# A minibinder interface on Pseudomonas aspartate aminotransferase

The target, Pseudomonas aspartate aminotransferase or possibly one domain of it, has the sequence: MYPQADIPVVQVSLPSRQGPALQTQAGRSLAGLREQGVLVIGSGSITHNLYDLDWSAAPDRVEPWAAEFRDWIIDKLQSNDEAALHHYRTLAPHAVRAHPSDEHLLPLYFARGAGGAFSIAYQGFTMGALGMDIYRFD

The starting design, a 90-residue minibinder, has the sequence: DDDDDVFAFVLPFRDDGVVRVREVASSNPDLILIVELRYDDDDERLRVTHYVYDRDDDELRELFTITIPLRRDDWRRNSYVFFINLLLLS

Predicted structure:
Amino acid sequence: MYPQADIPVVQVSLPSRQGPALQTQAGRSLAGLREQGVLVIGSGSITHNLYDLDWSAAPDRVEPWAAEFRDWIIDKLQSNDEAALHHYRTLAPHAVRAHPSDEHLLPLYFARGAGGAFSIAYQGFTMGALGMDIYRFD
Amino acid sequence: DDDDDVFAFVLPFRDDGVVRVREVASSNPDLILIVELRYDDDDERLRVTHYVYDRDDDELRELFTITIPLRRDDWRRNSYVFFINLLLLS
């Protein structure tokens, strides 16, 4: 038997000025959609500073500051330290450099709110410093 | 003046494993960024391919593919949420 109601593909724009706590809350409001056959994605990058990209970088080049920021975030995700995660801008190394404005990291908080247990599906950078990590929240 | 530049996607789950997302690059309206999520049942992999379509040249160019292992049972269970870059340069 087919489900009658398919949820169409939608792009949801989240207010960037609402911060990690409200993005987490927005994700939590959608937590039930996974049980309704809906794939939920927070679209962002673990690091996003277009001024620091090197278009000619070797494919395996990784800027140390980008890796340090990513590793801090991963550590807090693995320890489930929500307070540290929500205050990343003052607590994480290189936070302002990794995200001069935070609109590309906030989808992480949305995804964490919408899902459950964190795991890493992929880690990598392109152009030296653009984070392409893929995370799961089961 | 607040801009909505934080993105989340809510997509119907598709057992056939193909999802395409398109966005016009904000700095160049002639470039369309396309990300394709394709699940390969035989290999048990999720493939995330980034393309750019150049409207001036009428050419689609593959930029790169990220491939992650994802067991078929996990994919079909759809009990997870992804954090993933679908808007490479926006």

## The site

Everything said here about structure and binding is computed, not measured.

Two binder strands pair with the target's backbone. The N-terminal strand, binder residues 7–12, runs between target segments Val10–Val12 and Leu39–Ser43. The C-terminal strand, binder residues 81–84, lies between target segments Val40–Gly44 and Tyr135–Phe137, beside the target helix bearing Ala111 and Ala114. Each step makes changes to the current lead, initially the starting design, and is judged against it.

## The C-terminal strand and its approach

Step 1, I66V with V81S, is disfavored by the calculation. Binder Val81 packs against target Arg34, Val40, Ala111, Ala114 and Gly115. Serine keeps only the Val40 packing and hydrogen-bonds to the target's Ala111 backbone, probably a poor trade in a largely nonpolar pocket. Binder Val66 also exchanges target Met132 for Ile134, so the cause is not isolated.

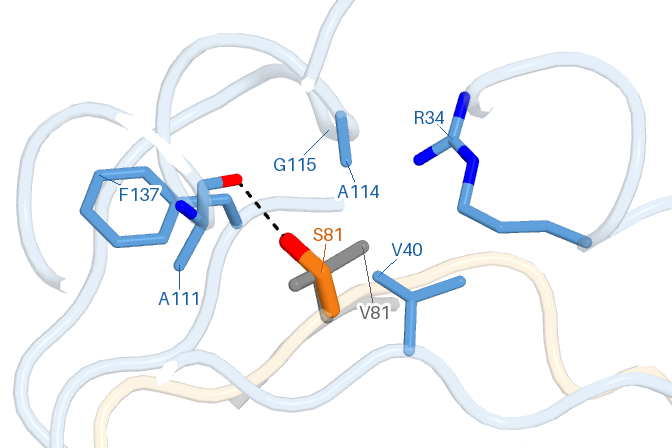
V81S is shown with the old side chain in gray, the new one in orange, and target residues including Val40, Ala111 and Ala114 in blue. Here and below, any dashes link polar atoms that lie close in one sampled model; the discussion ignores those that don't recur across predictions.

Step 2 combines D5K and V81I, and the design is less likely to bind, by the model. Isoleucine retains valine's contacts and adds packing on target Phe137, while binder Lys5 gives up a hydrogen bond to target Ser16 and rests against target Glu103. The pocket may be tight for a larger residue, but the contacts do not settle this.

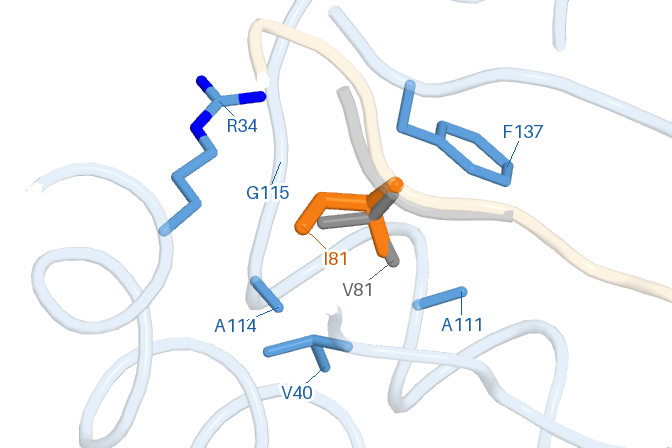
V81I is shown among target Arg34, Val40, Ala111, Ala114 and Phe137.

In step 3, F83H, I84P and L88M are strongly disfavored by the calculation, which can no longer place the binder reliably. Binder Phe83 had packed on target Ile46, Pro107, Leu108 and Tyr135, and binder Ile84 had paired with target Gly42 and Gly44. Histidine is more polar, and proline lacks the amide hydrogen used in strand pairing. Either could undermine the interface.

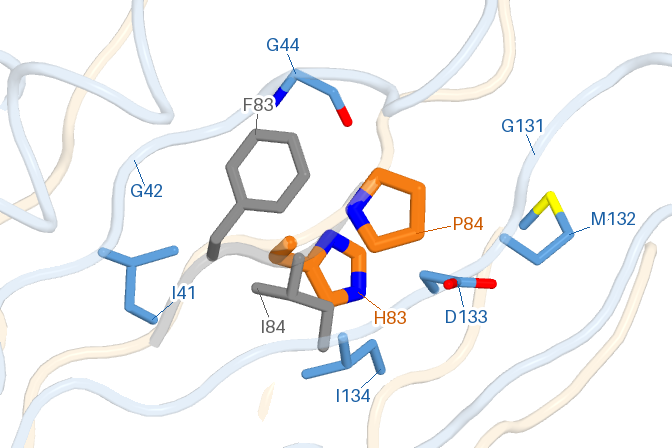
F83H and I84P are shown with target Ile41, Gly42, Gly44 and Ile134.

With V48Q, L70Q and Y80W, step 4 is far less likely to bind, by the model. Binder Gln70 gains a hydrogen bond to target Arg136 and binder Trp80 a backbone bond to target Val40, but binder Phe13 loses its pairing with target Gly37. Binder residue 48 only grazes the target before and after, so the cost may lie partly in replacing nonpolar residues within the binder's fold.

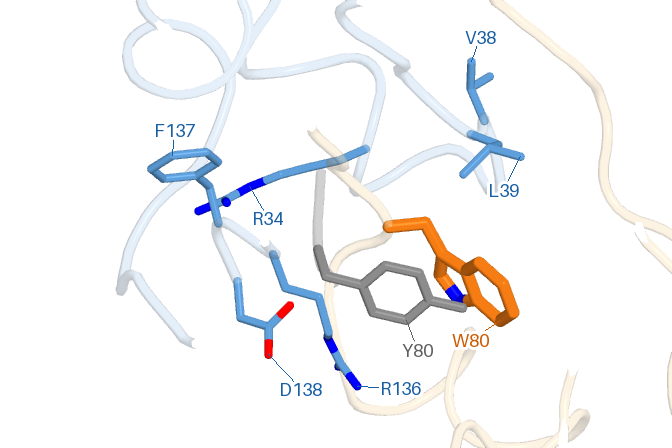
Y80W is shown near target Arg34, Leu39 and Arg136.

## The N-terminal strand and the loops

Step 5 introduces V10L, Y53E and F82L, and is favored by the calculation. Binder Val10 had packed only on target Val38, whereas leucine also reaches target Val10, Val12, Leu33 and Val40. Filling this hydrophobic cluster is the likeliest source of the gain, though it is not tested alone. Binder Leu82 keeps its backbone pairing but sheds packing on target Ile134 and Arg136, and binder residue 53 has no steady contact in either form. This design becomes the current lead.

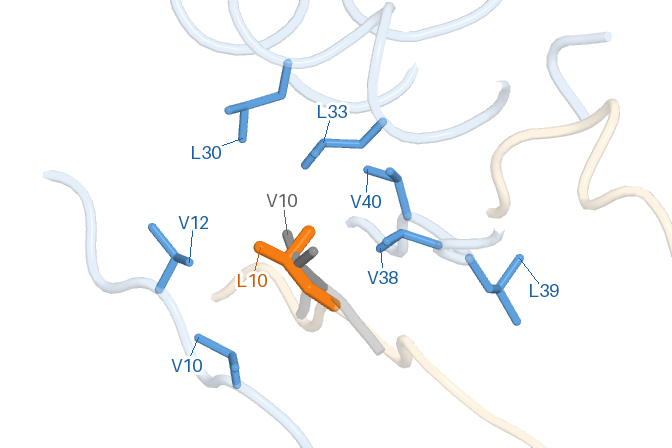
V10L is shown among target Val10, Val12, Leu33, Val38 and Val40.

Step 6, D5M with F7Y, leaves the design about as likely to bind, by the model, and is not retained. Binder Tyr7 reproduces phenylalanine's packing on target Gln11 and its backbone bond to target Ser43. Binder Met5 picks up target Ser13, with no evident benefit.

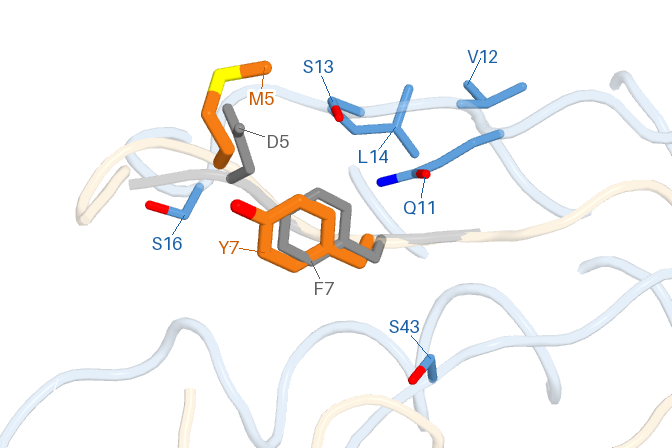
F7Y and D5M are shown with target Gln11, Ser13, Ser16 and Ser43.

The calculation strongly disfavors step 7, comprising V81S, L86P and S90R. Binder Ser81 again loses packing on target Arg34 and Gly115. Binder Pro86 forfeits a backbone hydrogen bond to target Ser43, and binder Arg90 trades bonds to target His48 and His104 for one to target Ser43. The recurrence of serine at 81 suggests that this pocket prefers a nonpolar occupant.

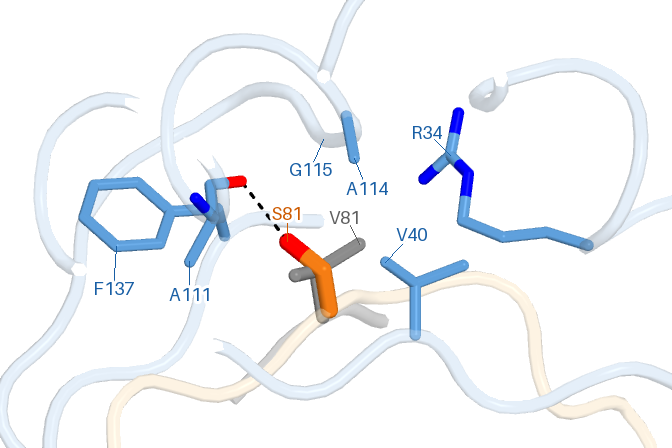
V81S is shown with target Val40, Ala111, Ala114 and Gly115.

Step 8 makes Y80P and L87R, and the result is more likely to bind, by the model. Binder Pro80 packs on target Leu39 and Arg136, where tyrosine had met target Leu39 and Asp138, and the backbone of binder Pro69 now bonds to target Arg136. Proline may stiffen the loop entering the C-terminal strand. Binder residue 87 remains marginal to the interface. Both changes are carried into the current lead.

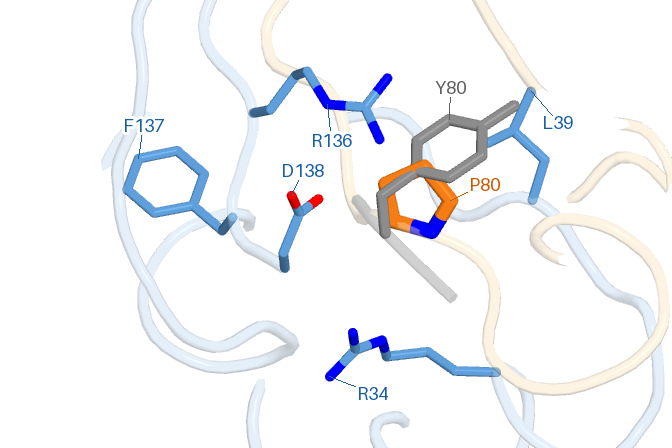
Y80P is shown beside target Leu39, Arg136 and Asp138.

L11V, P12R and N85P, in step 9, are disfavored by the calculation. The shorter binder Val11 keeps target Val9 but loses packing on target Leu39 and Ile41. Binder Pro85 loses asparagine's backbone pairing with target Gly44 and its bond to target Ser45. These losses apparently outweigh new bonds from binder Arg12 to the backbone of target Pro8 and Gln36.

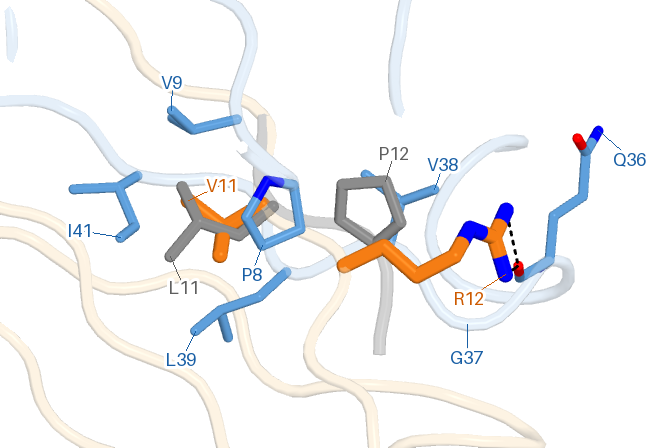
L11V and P12R are shown with target Pro8, Val9, Gln36, Leu39 and Ile41.

## The rim

Step 10, L31I and R77Q, is neither favored nor disfavored by the calculation, and the current lead stays. Binder residue 31 loses its packing on target Trp55, which thus seems dispensable. Binder residue 77 merely brushes target Arg34 and Glu35, charged or not.

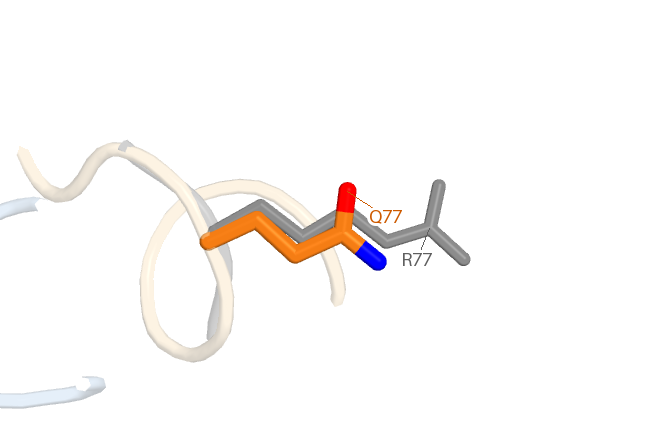
R77Q is shown, with no target residue near enough to be drawn.

After L86T and S90Q in step 11, the design is about as likely to bind, by the model, and neither change is kept. Binder Thr86 still hydrogen-bonds to target Ser43. Binder Gln90 loses the bonds to target His48 and His104, suggesting that the end of the tail contributes little.

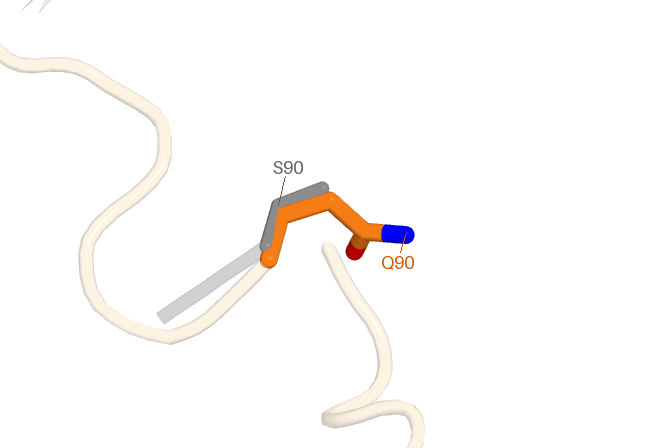
S90Q is shown, with no target residue within drawing range.

## The faces of the paired strands

Step 12, with I68Y, L70E and L82I, is strongly disfavored by the calculation. In the current lead, binder Leu82 packs on target Leu39 and Arg136; isoleucine loses the former. Binder Tyr68 keeps isoleucine's partners, and binder Glu70 forms a salt bridge with target Arg136. However, backbone bonds from binder Pro69, Arg76 and Ser79 disappear, perhaps because the region shifts. As in step 4, a new polar contact at position 70 does not rescue the design.

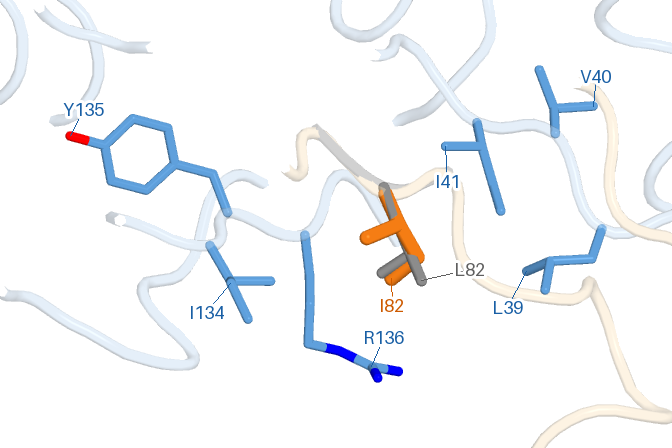
L82I is shown with target Leu39, Ile134 and Arg136.

D4V, W75I and L82V make step 13 less likely to bind, by the model. Binder Val82 keeps its backbone pairing but no side-chain packing, and binder Ile75 loses tryptophan's contact with target Leu39. Binder Val4 gains target Leu14, apparently too little to compensate. With step 12, this hints that position 82 suits leucine better than β-branched residues.

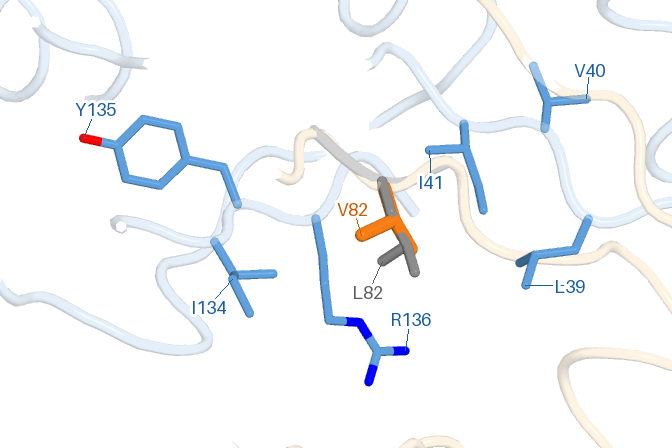
L82V is shown with target Leu39, Ile41 and Arg136.

The calculation strongly disfavors F9Q, P69D and N85W in step 14. Binder Gln9 hydrogen-bonds to target Gln11 but loses phenylalanine's packing on target Ser43. Binder Trp85 loses the bond to target Ser45, and binder Asp69 keeps proline's backbone bond. These modest differences do not explain so large a decline.

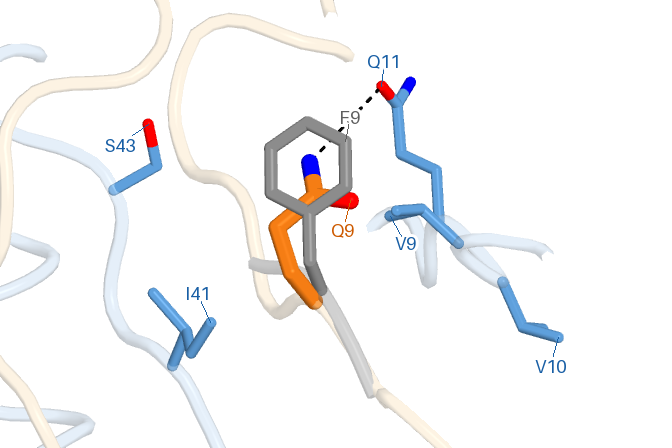
F9Q is shown with target Val9, Gln11, Ile41 and Ser43.

Step 15, F83V with R87L, is roughly neutral in the calculation and is set aside. Binder Val83 loses target Ser45, Ile46 and Pro107 but keeps target Gly44, Leu108 and Tyr135, along with its backbone pairing. An aromatic ring therefore seems unnecessary here. Restoring binder Leu87 without evident cost points to Pro80 as the useful change in step 8.

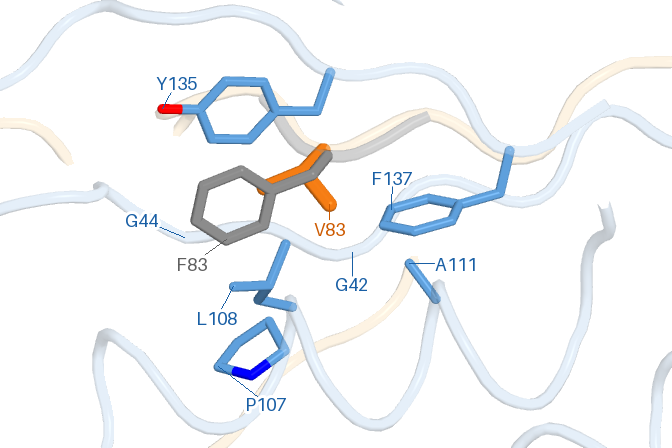
F83V is shown with target Gly44, Pro107, Leu108 and Tyr135.

A8V and I84V, in step 16, leave the design no more or less likely to bind, by the model, and are not adopted. Binder Val8 packs on target Phe110 as alanine does. Binder Val84 loses target Ile41 but keeps target Ile134 and the pairing with target Gly42 and Gly44, which may matter more than side-chain size.

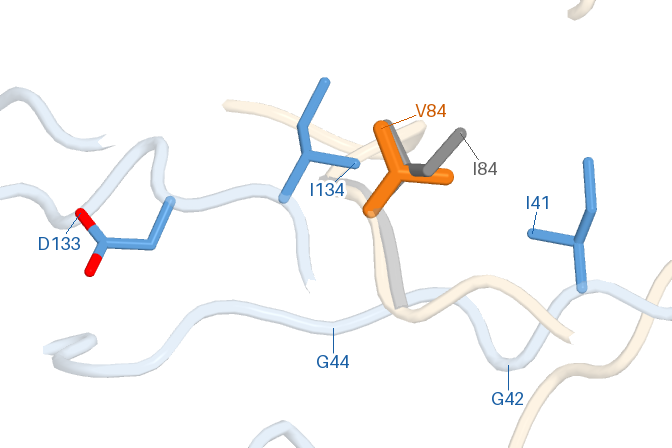
I84V is shown with target Ile41, Gly42, Gly44 and Ile134.

## What the target asks of a binder

The best design is that of step 8, carrying V10L, Y53E, Y80P, F82L and L87R. By the model, it is far more likely to bind than the starting design, and its interface is confidently predicted.

Its sequence is: DDDDDVFAFLLPFRDDGVVRVREVASSNPDLILIVELRYDDDDERLRVTHYVEDRDDDELRELFTITIPLRRDDWRRNSPVLFINLRLLS

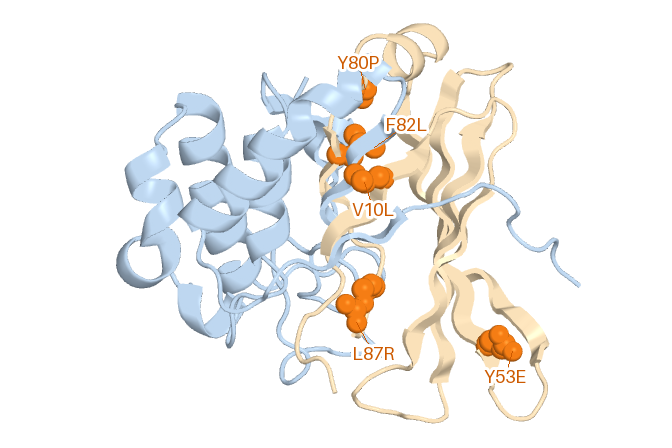
The final complex is shown with the target in pale blue, the binder in pale orange, and side chains that differ from the start as orange spheres.

The predictions favor two strands with intact backbone pairing and mostly nonpolar side chains, although every change was tested alongside others. On the binder's N-terminal strand, they favor Phe9, Leu10 reaching into the target's Val12–Leu33–Val40 cluster, and Leu11 covering target Leu39 and Ile41. Around the binder's C-terminal strand, they favor Pro80, Val81 against the target's Ala111 helix, Leu82, and Asn85. Binder positions 83 and 84 need to stay paired but accept valine, while positions 7, 8, 77 and 87 tolerate the alternatives tried.

The predictions argue against serine at binder position 81, β-branched residues at 82, proline at 84–86, and polar residues at 70. New hydrogen bonds and salt bridges are not favored when they come at the expense of nonpolar packing or strand pairing.